# A helical minibinder against an EfeO-type cupredoxin-like protein

A lone tryptophan, set in a loop, stood out among the arginines and aliphatic side chains of this site. The target was an EfeO-type cupredoxin-like domain-containing protein from Alphaproteobacteria, and the binder was an 88-residue helical miniprotein. Structures and binding outcomes alike were a model's predictions, with nothing measured.

Target sequence: MRLFLPLAALLLAAPAPAQREPEWRAASEYDVLLRAWAYEPRLIRLPAGEPVRLRFVNNSRATMAFTAPRFFRAARLRERDRDVAARGGFRLAPGERRSVLLVPAAGRYDALSSNLVHRALGMRAEIRVE

Starting binder: GEEAKKEYRKLIPEYKAEVKALSEEADKVEAEIEAIIAELRAAPKPGLTEAENLGGDKELTQKADYHVELQDQKEIYEYAVEILEALL

Backbone model:
């Protein structure tokens, strides 16, 4: 594995946000279930420009990934979730849960497992932000 | 400022070189994964569903996990380059 420390330090040194944080307590909640070998729902509809909480649950026996680089990088993420944009997604161990709070940008995005076997088995979703 | 931009200009080519190296290794591993998938599909293990045949193969799943790690690292460097170039 070829991981350089300077990359992580660079991301932490990024300029501070230009504006105050959105009211995360008012965020609308959306669930995304990861199971073998699917995301549910396969179409994730989100409101553009409004704070949302995406709640991910891995209900499988395998490590699962949710990868949507364009989606996460276009969104304004809660400060403690900024690593998700840097990585373009994340992985969940069996039974693991994660919430990501963000303000999504209008558009259509693909969410894929970054794992080629999971993709071969059809693990894909669309994120539609309107 | 100007001192930060000098550092950014030094890092960009280094990060691009890392992207290239990770991309080359990821392409190699992807070809290996595709070959194993093709073998398993051509000669499926008896009594298994496709999900069991592919998702249950240890060599294949280990290679797929490694490929994911390579792609994750590549995307981090690509994103960092995008940020650095925007700050110039």

At the start, binder Glu30, Ile33 and His67 lay against target Leu116, binder Leu60 and Ala64 against target Val117, and binder Leu54 against target Leu121. Further along the binder's third helix, Val68 met target Arg91 and Asn115, and Tyr79 rested on target Ala86. A script chose the swaps, making each candidate from the running best.

## Along the third helix

The candidate p.His67Tyr + p.Ile76Glu scored far below the start. Binder His67 had leaned on target Leu116, while binder Ile76 had grazed target Arg87. The model found no reliable placement for the variant, so there were no new contacts to show which swap mattered.

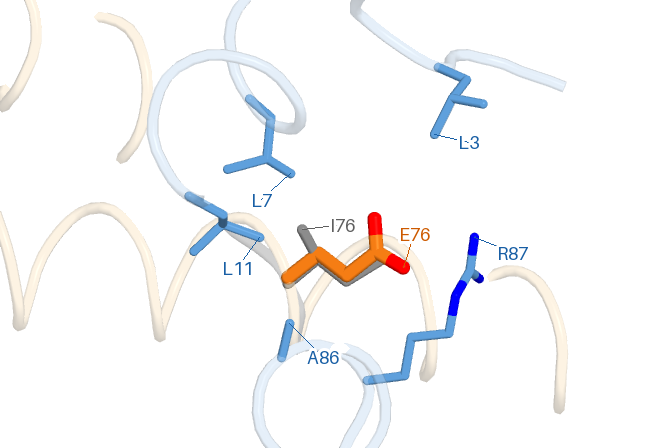
The swap p.Ile76Glu on the earlier pose, with the old side chain gray, the new one orange and target residues, including Leu7, Ala86 and Arg87, blue. The close-ups each come from a single predicted structure, whose polar contacts are dashed; the discussion ignores those that don't recur across predictions.

With p.Glu30His + p.Leu60Phe + p.Tyr77Ala, the design was a much poorer predicted binder. Binder Glu30 and Leu60 had met target Leu116 and Val117 respectively, and binder Tyr77 had brushed the target's N-terminus. No dependable complex emerged. Phenylalanine may have been too bulky beside target Val117, though either companion could have contributed.

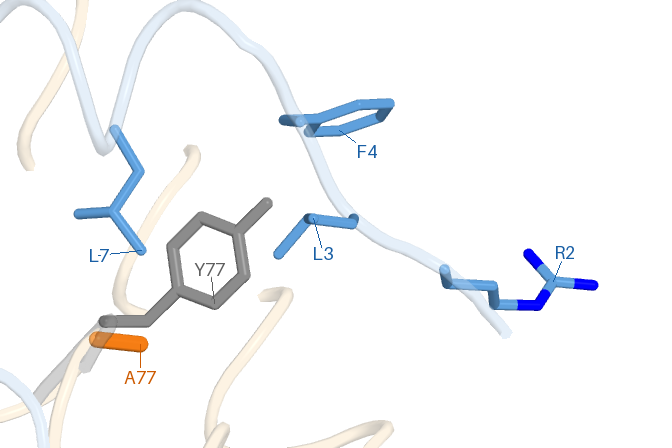
The swap p.Tyr77Ala on the earlier pose, near target Arg2, Leu3 and Phe4.

For p.Ala64His + p.Tyr77Val, the modelled interface deteriorated sharply. The methyl group of binder Ala64 had sat directly against target Val117, where an imidazole plausibly lacked room. The binder also gave up its ring near the target's N-terminus, and its placement became uncertain.

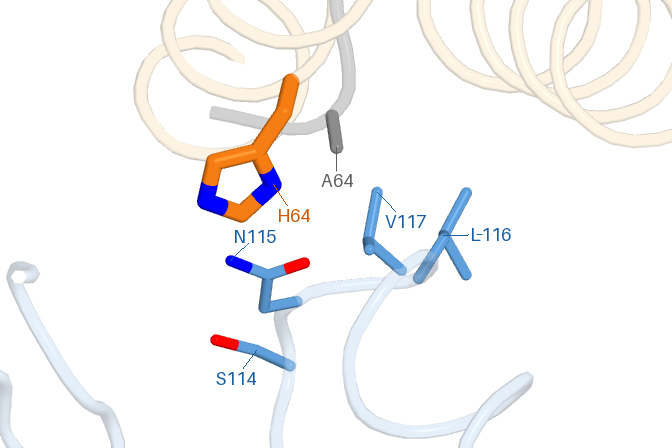
The swap p.Ala64His beside target Ser114, Asn115, Leu116 and Val117.

The pair p.Glu75Asp + p.Tyr79Glu was predicted to diminish binding. Binder position 75 only skimmed target Arg87 with either acid, but Glu79 hardly reached target Ala86, on which the tyrosine had rested. Losing an aromatic face over that small nonpolar residue seemed the likelier cause.

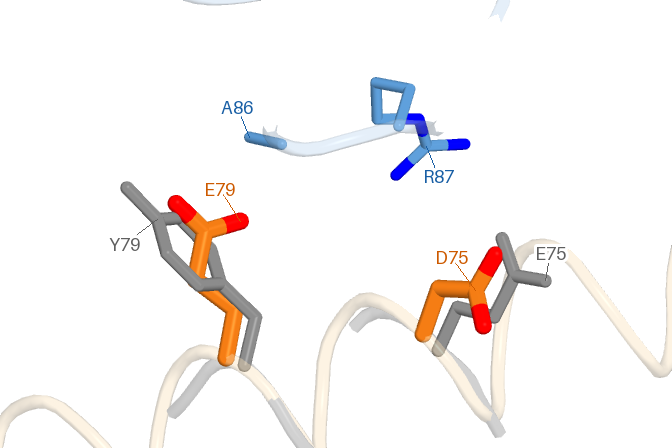
The swaps p.Glu75Asp + p.Tyr79Glu near target Ala86 and Arg87, with the old binder laid onto the new pose.

By the model, p.Ala51Ile + p.Ala64Tyr was far less likely to bind. Binder Ala51, on the second helix, had lightly touched target Trp37 and Leu121. With both alanines enlarged, the binder could not be placed with confidence, again suggesting crowding near target Val117 without isolating it. The start remained the running best.

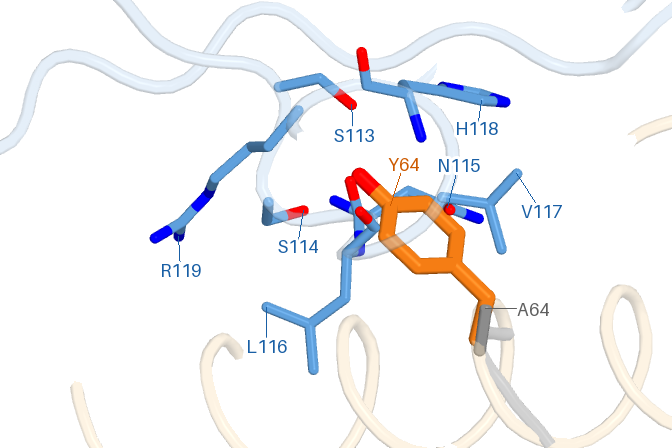
The swap p.Ala64Tyr on the earlier pose, beside target Ser113 through Arg119.

## The arginine face and its neighbours

The candidate p.Glu69Asp + p.Asp72Glu was a better predicted binder and became the running best. Both original acids had only fringed target Arg91. Now binder Asp69 formed a salt bridge with it, while binder Glu72 lay along target Arg87 and paired with both arginines. Binder Glu75 also gained a bridge to target Arg73. Net charge was unchanged, so the benefit probably came from where the carboxylates sat, including the extra methylene of reach at 72.

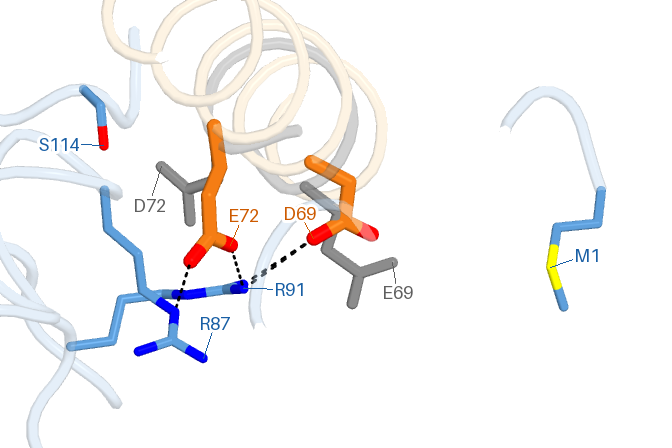
The swaps p.Glu69Asp + p.Asp72Glu with target Arg87, Arg91 and Ser114.

Adding p.Ala64Glu + p.His67Glu was predicted to diminish binding severely. Binder Ala64 had been just within reach of target Asn115 and Val117, and binder His67 had covered target Leu116. No trustworthy arrangement remained, perhaps because carboxylates are costly to strip of water against aliphatic side chains.

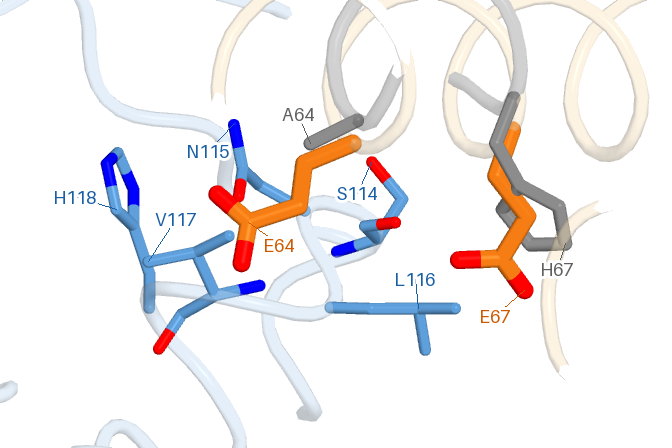
The swaps p.Ala64Glu + p.His67Glu on the earlier pose, facing target Asn115, Leu116 and Val117.

The combination p.Glu72Arg + p.Ile76Leu scored below the running best. Binder Leu76 kept isoleucine's contacts with target Leu7 and Arg87, but binder Arg72 replaced the salt bridges with a positive charge close to target Arg87. Contacts from binder Glu75 and Tyr79 to target Arg73 also disappeared. Repulsion was the natural reading.

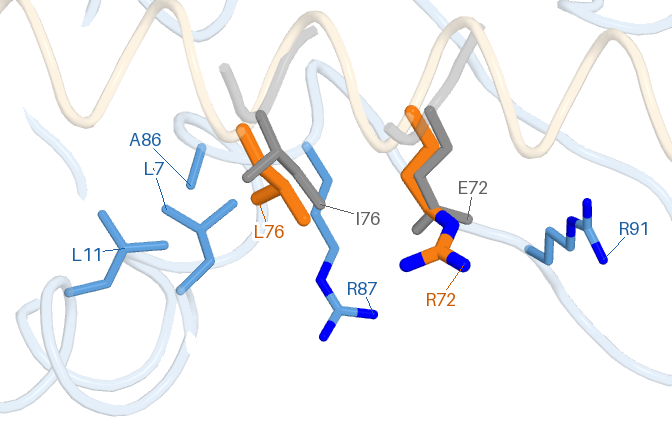
The swaps p.Glu72Arg + p.Ile76Leu among target Leu7, Arg87 and Arg91.

With p.Leu60Phe + p.Tyr77Arg, the modelled interface deteriorated badly. Binder Leu60 had nestled against target Val117 and binder Tyr77 against target Leu3, whereas the variant had no convincing placement. A rigid ring at 60 or a charge beside the target's leucine could each have been responsible.

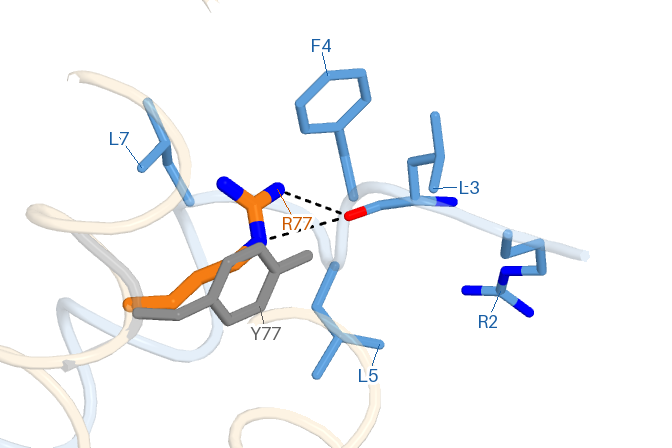
The swap p.Tyr77Arg near target Arg2, Leu3 and Phe4.

The pair p.Ala51Glu + p.Tyr79Glu made a poorer predicted binder. Binder position 51 still met target Trp37. Binder Tyr79, however, had spanned target Arg73, Ala85 and Ala86, and its replacement merely grazed target Arg87. The binder shifted and its Glu72 lost hold of that arginine, suggesting that the tyrosine helped seat the helix.

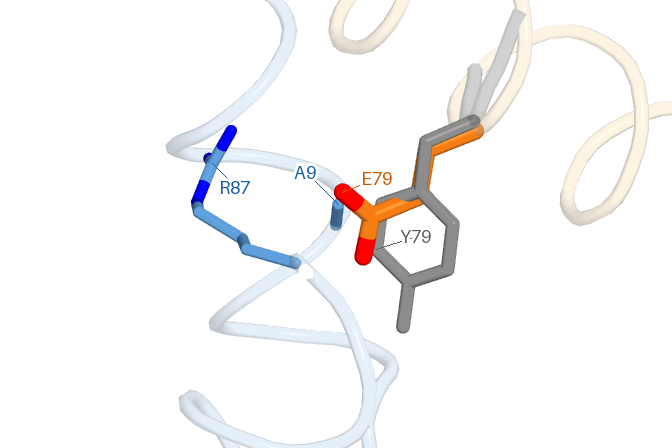
The swap p.Tyr79Glu near target Ala9 and Arg87, with the old binder laid onto the new pose.

The candidate p.Leu60Trp + p.Glu72Tyr + p.Glu75Gln was much less likely to bind, by the model. It removed acids that had paired with target Arg73, Arg87 and Arg91, and put an indole where leucine had met target Val117. Without a credible complex, lost charge and added bulk could not be separated.

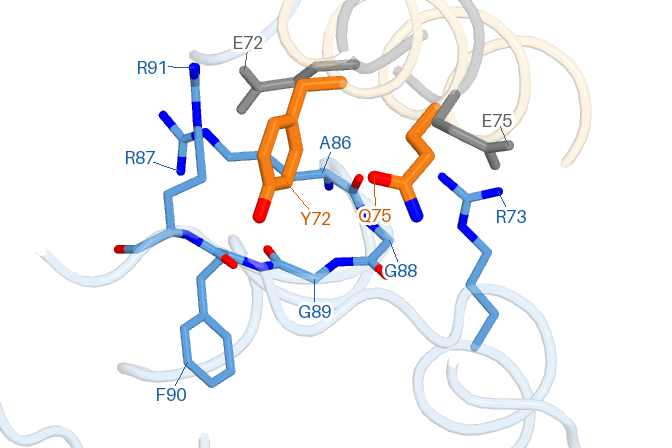
The swaps p.Glu72Tyr + p.Glu75Gln on the earlier pose, near target Arg73, Arg87 and Arg91.

Next, p.Tyr15Leu + p.Tyr79Met scored below the running best. Binder position 15 had no persistent partner before or after. Binder Met79 retained target Ala86 but lost target Arg73 and Ala85, so a flexible hydrophobic chain apparently could not supply the breadth of the ring.

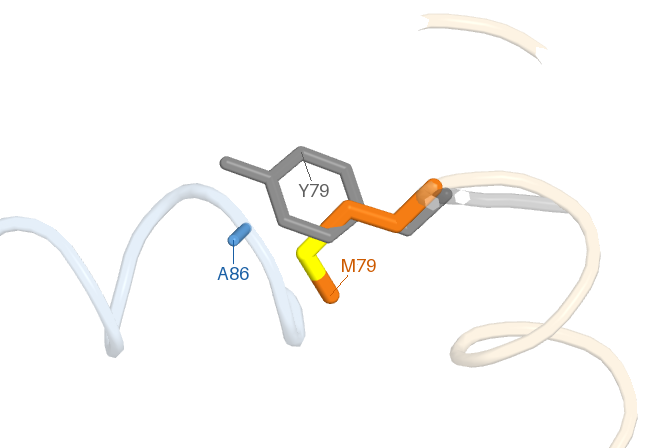
The swap p.Tyr79Met beside target Ala86, with the old binder laid onto the new pose.

## The tryptophan patch and the rim

With p.Gly55Leu + p.Glu75Asn, the modelled interface improved, and both swaps were kept. On the binder's second helix, Gly55 had scarcely reached target Val117, but leucine settled among target Trp37, Val117 and Leu121. Neighbouring binder Leu54 gained that valine too. Binder Asn75 gave up the salt bridge to target Arg73 and the contact with target Pro69, but kept its backbone hydrogen bond to the arginine. It also lay against target Arg87 and hydrogen-bonded to its backbone. Filling the hydrophobic patch was an attractive explanation, although either swap could have helped.

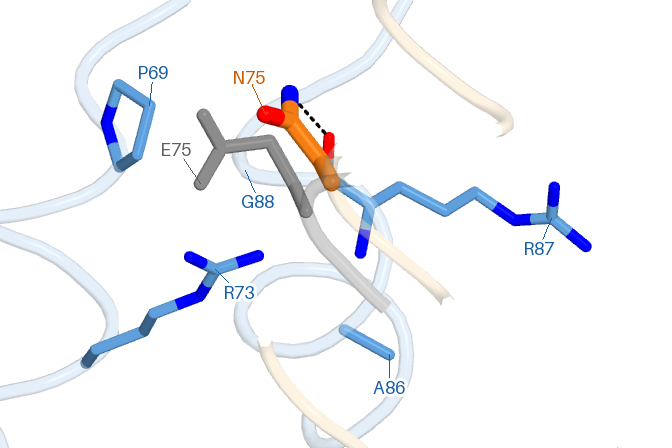
The swap p.Glu75Asn among target Pro69, Arg73 and Arg87.

The pair p.Glu30Ala + p.Ile83Asn was predicted to boost binding and was carried forward. Binder Ala30 largely withdrew from target Leu116, while binder position 83 exchanged target Leu10 for target Ala14 and Pro15. These contacts did not readily explain the gain.

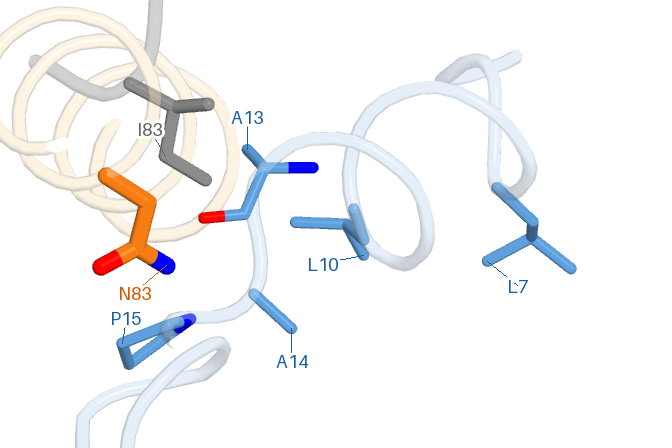
The swap p.Ile83Asn near target Leu10, Ala14 and Pro15.

The candidate p.Glu72Trp + p.Tyr79Glu was a far poorer predicted binder. Binder Trp72 spread over target Arg87, Phe90 and Arg91 but could form no salt bridges, and binder Glu79 kept only target Ala86. Binder Asn75 and Glu78 lost their bonds to target Arg73, as did binder Ile76 to the target's Ala86 backbone. Extra packing apparently could not repay those losses.

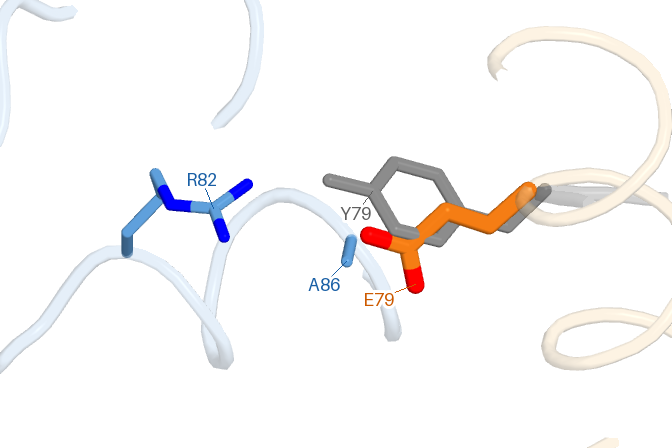
The swap p.Tyr79Glu near target Arg82 and Ala86, with the old binder laid onto the new pose.

The set p.Ala21Leu + p.Leu22Phe + p.Glu50His scored about level with the running best, which stayed in place. Binder Leu21 pressed more fully on target Arg2, and binder Phe22 added target Phe4. Binder His50 lost the glutamate's contact with target Leu121, and binder Arg41 its hydrogen bond to target Ala120. Gains and losses may have cancelled.

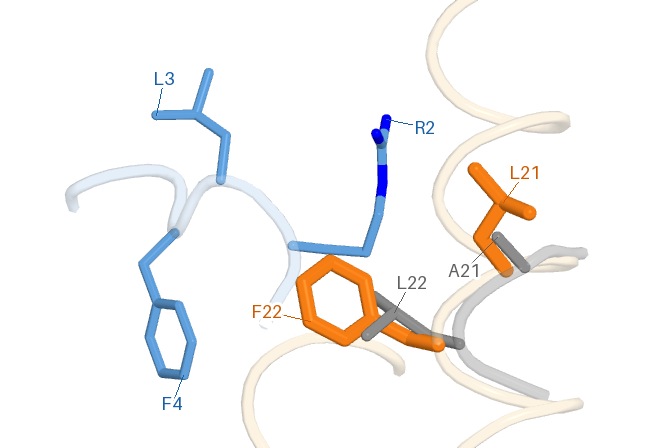
The swaps p.Ala21Leu + p.Leu22Phe beside target Arg2, Leu3 and Phe4.

With p.Ala21Gly + p.Glu50Ile + p.Leu60Gln, predicted binding was essentially unchanged, and the swaps were not retained. Binder Gly21 let go of target Arg2, and binder Ile50 only brushed target Leu121. Binder Gln60 still lay on target Val117, suggesting that this position accepted a flexible polar chain more readily than an aromatic one.

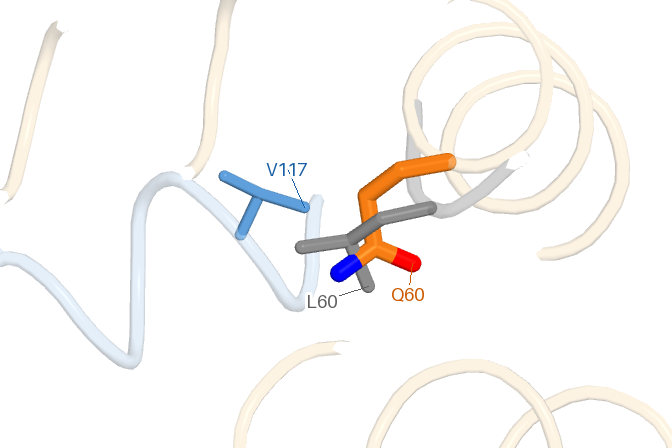
The swap p.Leu60Gln beside target Val117.

For p.Ile37Thr + p.Ala51Leu + p.Ala80Ser, the modelled interface deteriorated greatly. Binder position 37 lost its faint contacts, and position 80 left target Leu10. Binder Leu51 still met target Trp37 and Leu121, but the binder moved: its Leu54 and Leu55 came off target Val117, and its Arg41 off target Ala120. The larger residue at 51 may have acted as a wedge, though it was never tested alone.

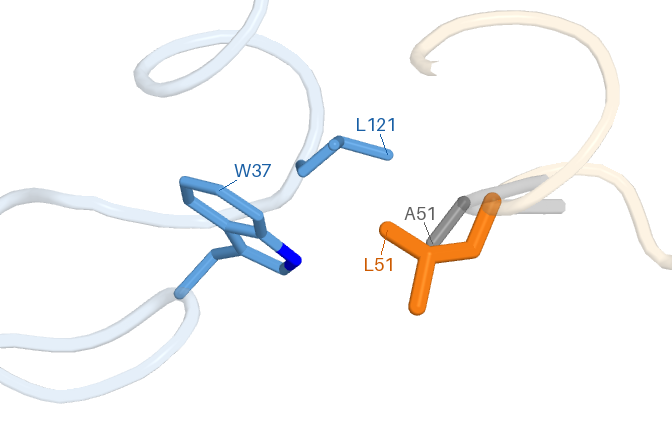
The swap p.Ala51Leu with target Trp37 and Leu121.

The candidate p.Ala35Glu + p.His67Tyr + p.Gln73Ala scored above the running best and replaced it. Binder position 35 remained without a lasting contact, and binder position 73 traded a glancing touch on target Arg2 for one on target Leu3. Binder Tyr67 covered target Leu116 as histidine had, so the contacts left the gain unexplained. That same tyrosine had fared badly alongside p.Ile76Glu, which cast suspicion on the glutamate, although the surrounding design had since changed.

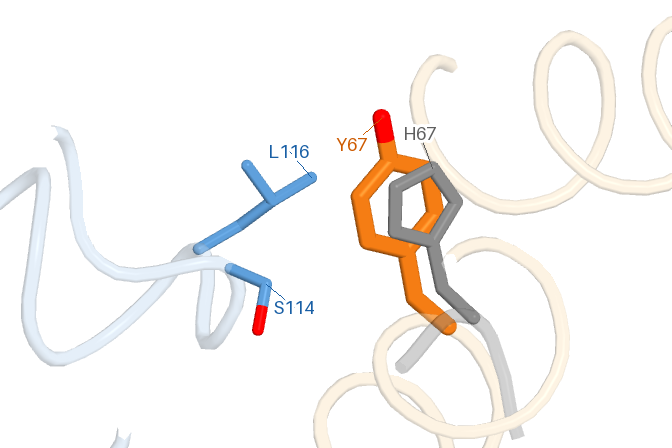
The swap p.His67Tyr beside target Ser114 and Leu116.

## The whole interface

That candidate was the best overall, and a far better predicted binder than the start. It carried p.Glu30Ala + p.Ala35Glu + p.Gly55Leu + p.His67Tyr + p.Glu69Asp + p.Asp72Glu + p.Gln73Ala + p.Glu75Asn + p.Ile83Asn.

Final binder: GEEAKKEYRKLIPEYKAEVKALSEEADKVAAEIEEIIAELRAAPKPGLTEAENLLGDKELTQKADYYVDLQEAKNIYEYAVENLEALL

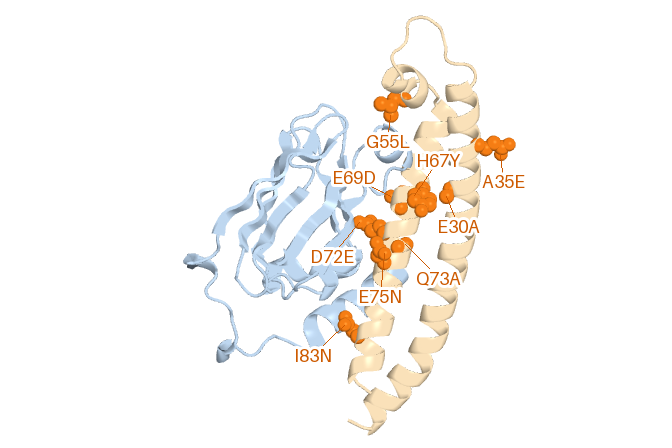
The final complex, with the target pale blue, the binder pale orange and side chains that differ from the start as orange spheres.

The predictions favored a close nonpolar cover over target Trp37, Leu116, Val117 and Leu121, supplied by binder Ile33, Ala51, Leu54, Leu55, Leu60 and Tyr67, with binder Arg41 bonded to the target backbone nearby. On the charged face they favored well-placed acids: binder Asp69 and Glu72 for target Arg91 and Arg87, and binder Glu78 for target Arg73. Alongside these, binder Asn75 and Ile76 combined packing with backbone hydrogen bonds, and binder Tyr79 laid a broad ring over target Ala85 and Ala86.

Because swaps always came in groups, the cautions were inferences. The predictions favored keeping binder positions 51 and 64 small, avoiding aromatics at 60, keeping 76 hydrophobic, and retaining both the glutamate at 72 and the tyrosine at 79. Every replacement of binder Tyr77 also fared badly, though always beside another suspect swap. Added bulk looked most promising where the hydrophobic patch had room for it, as with leucine at binder position 55.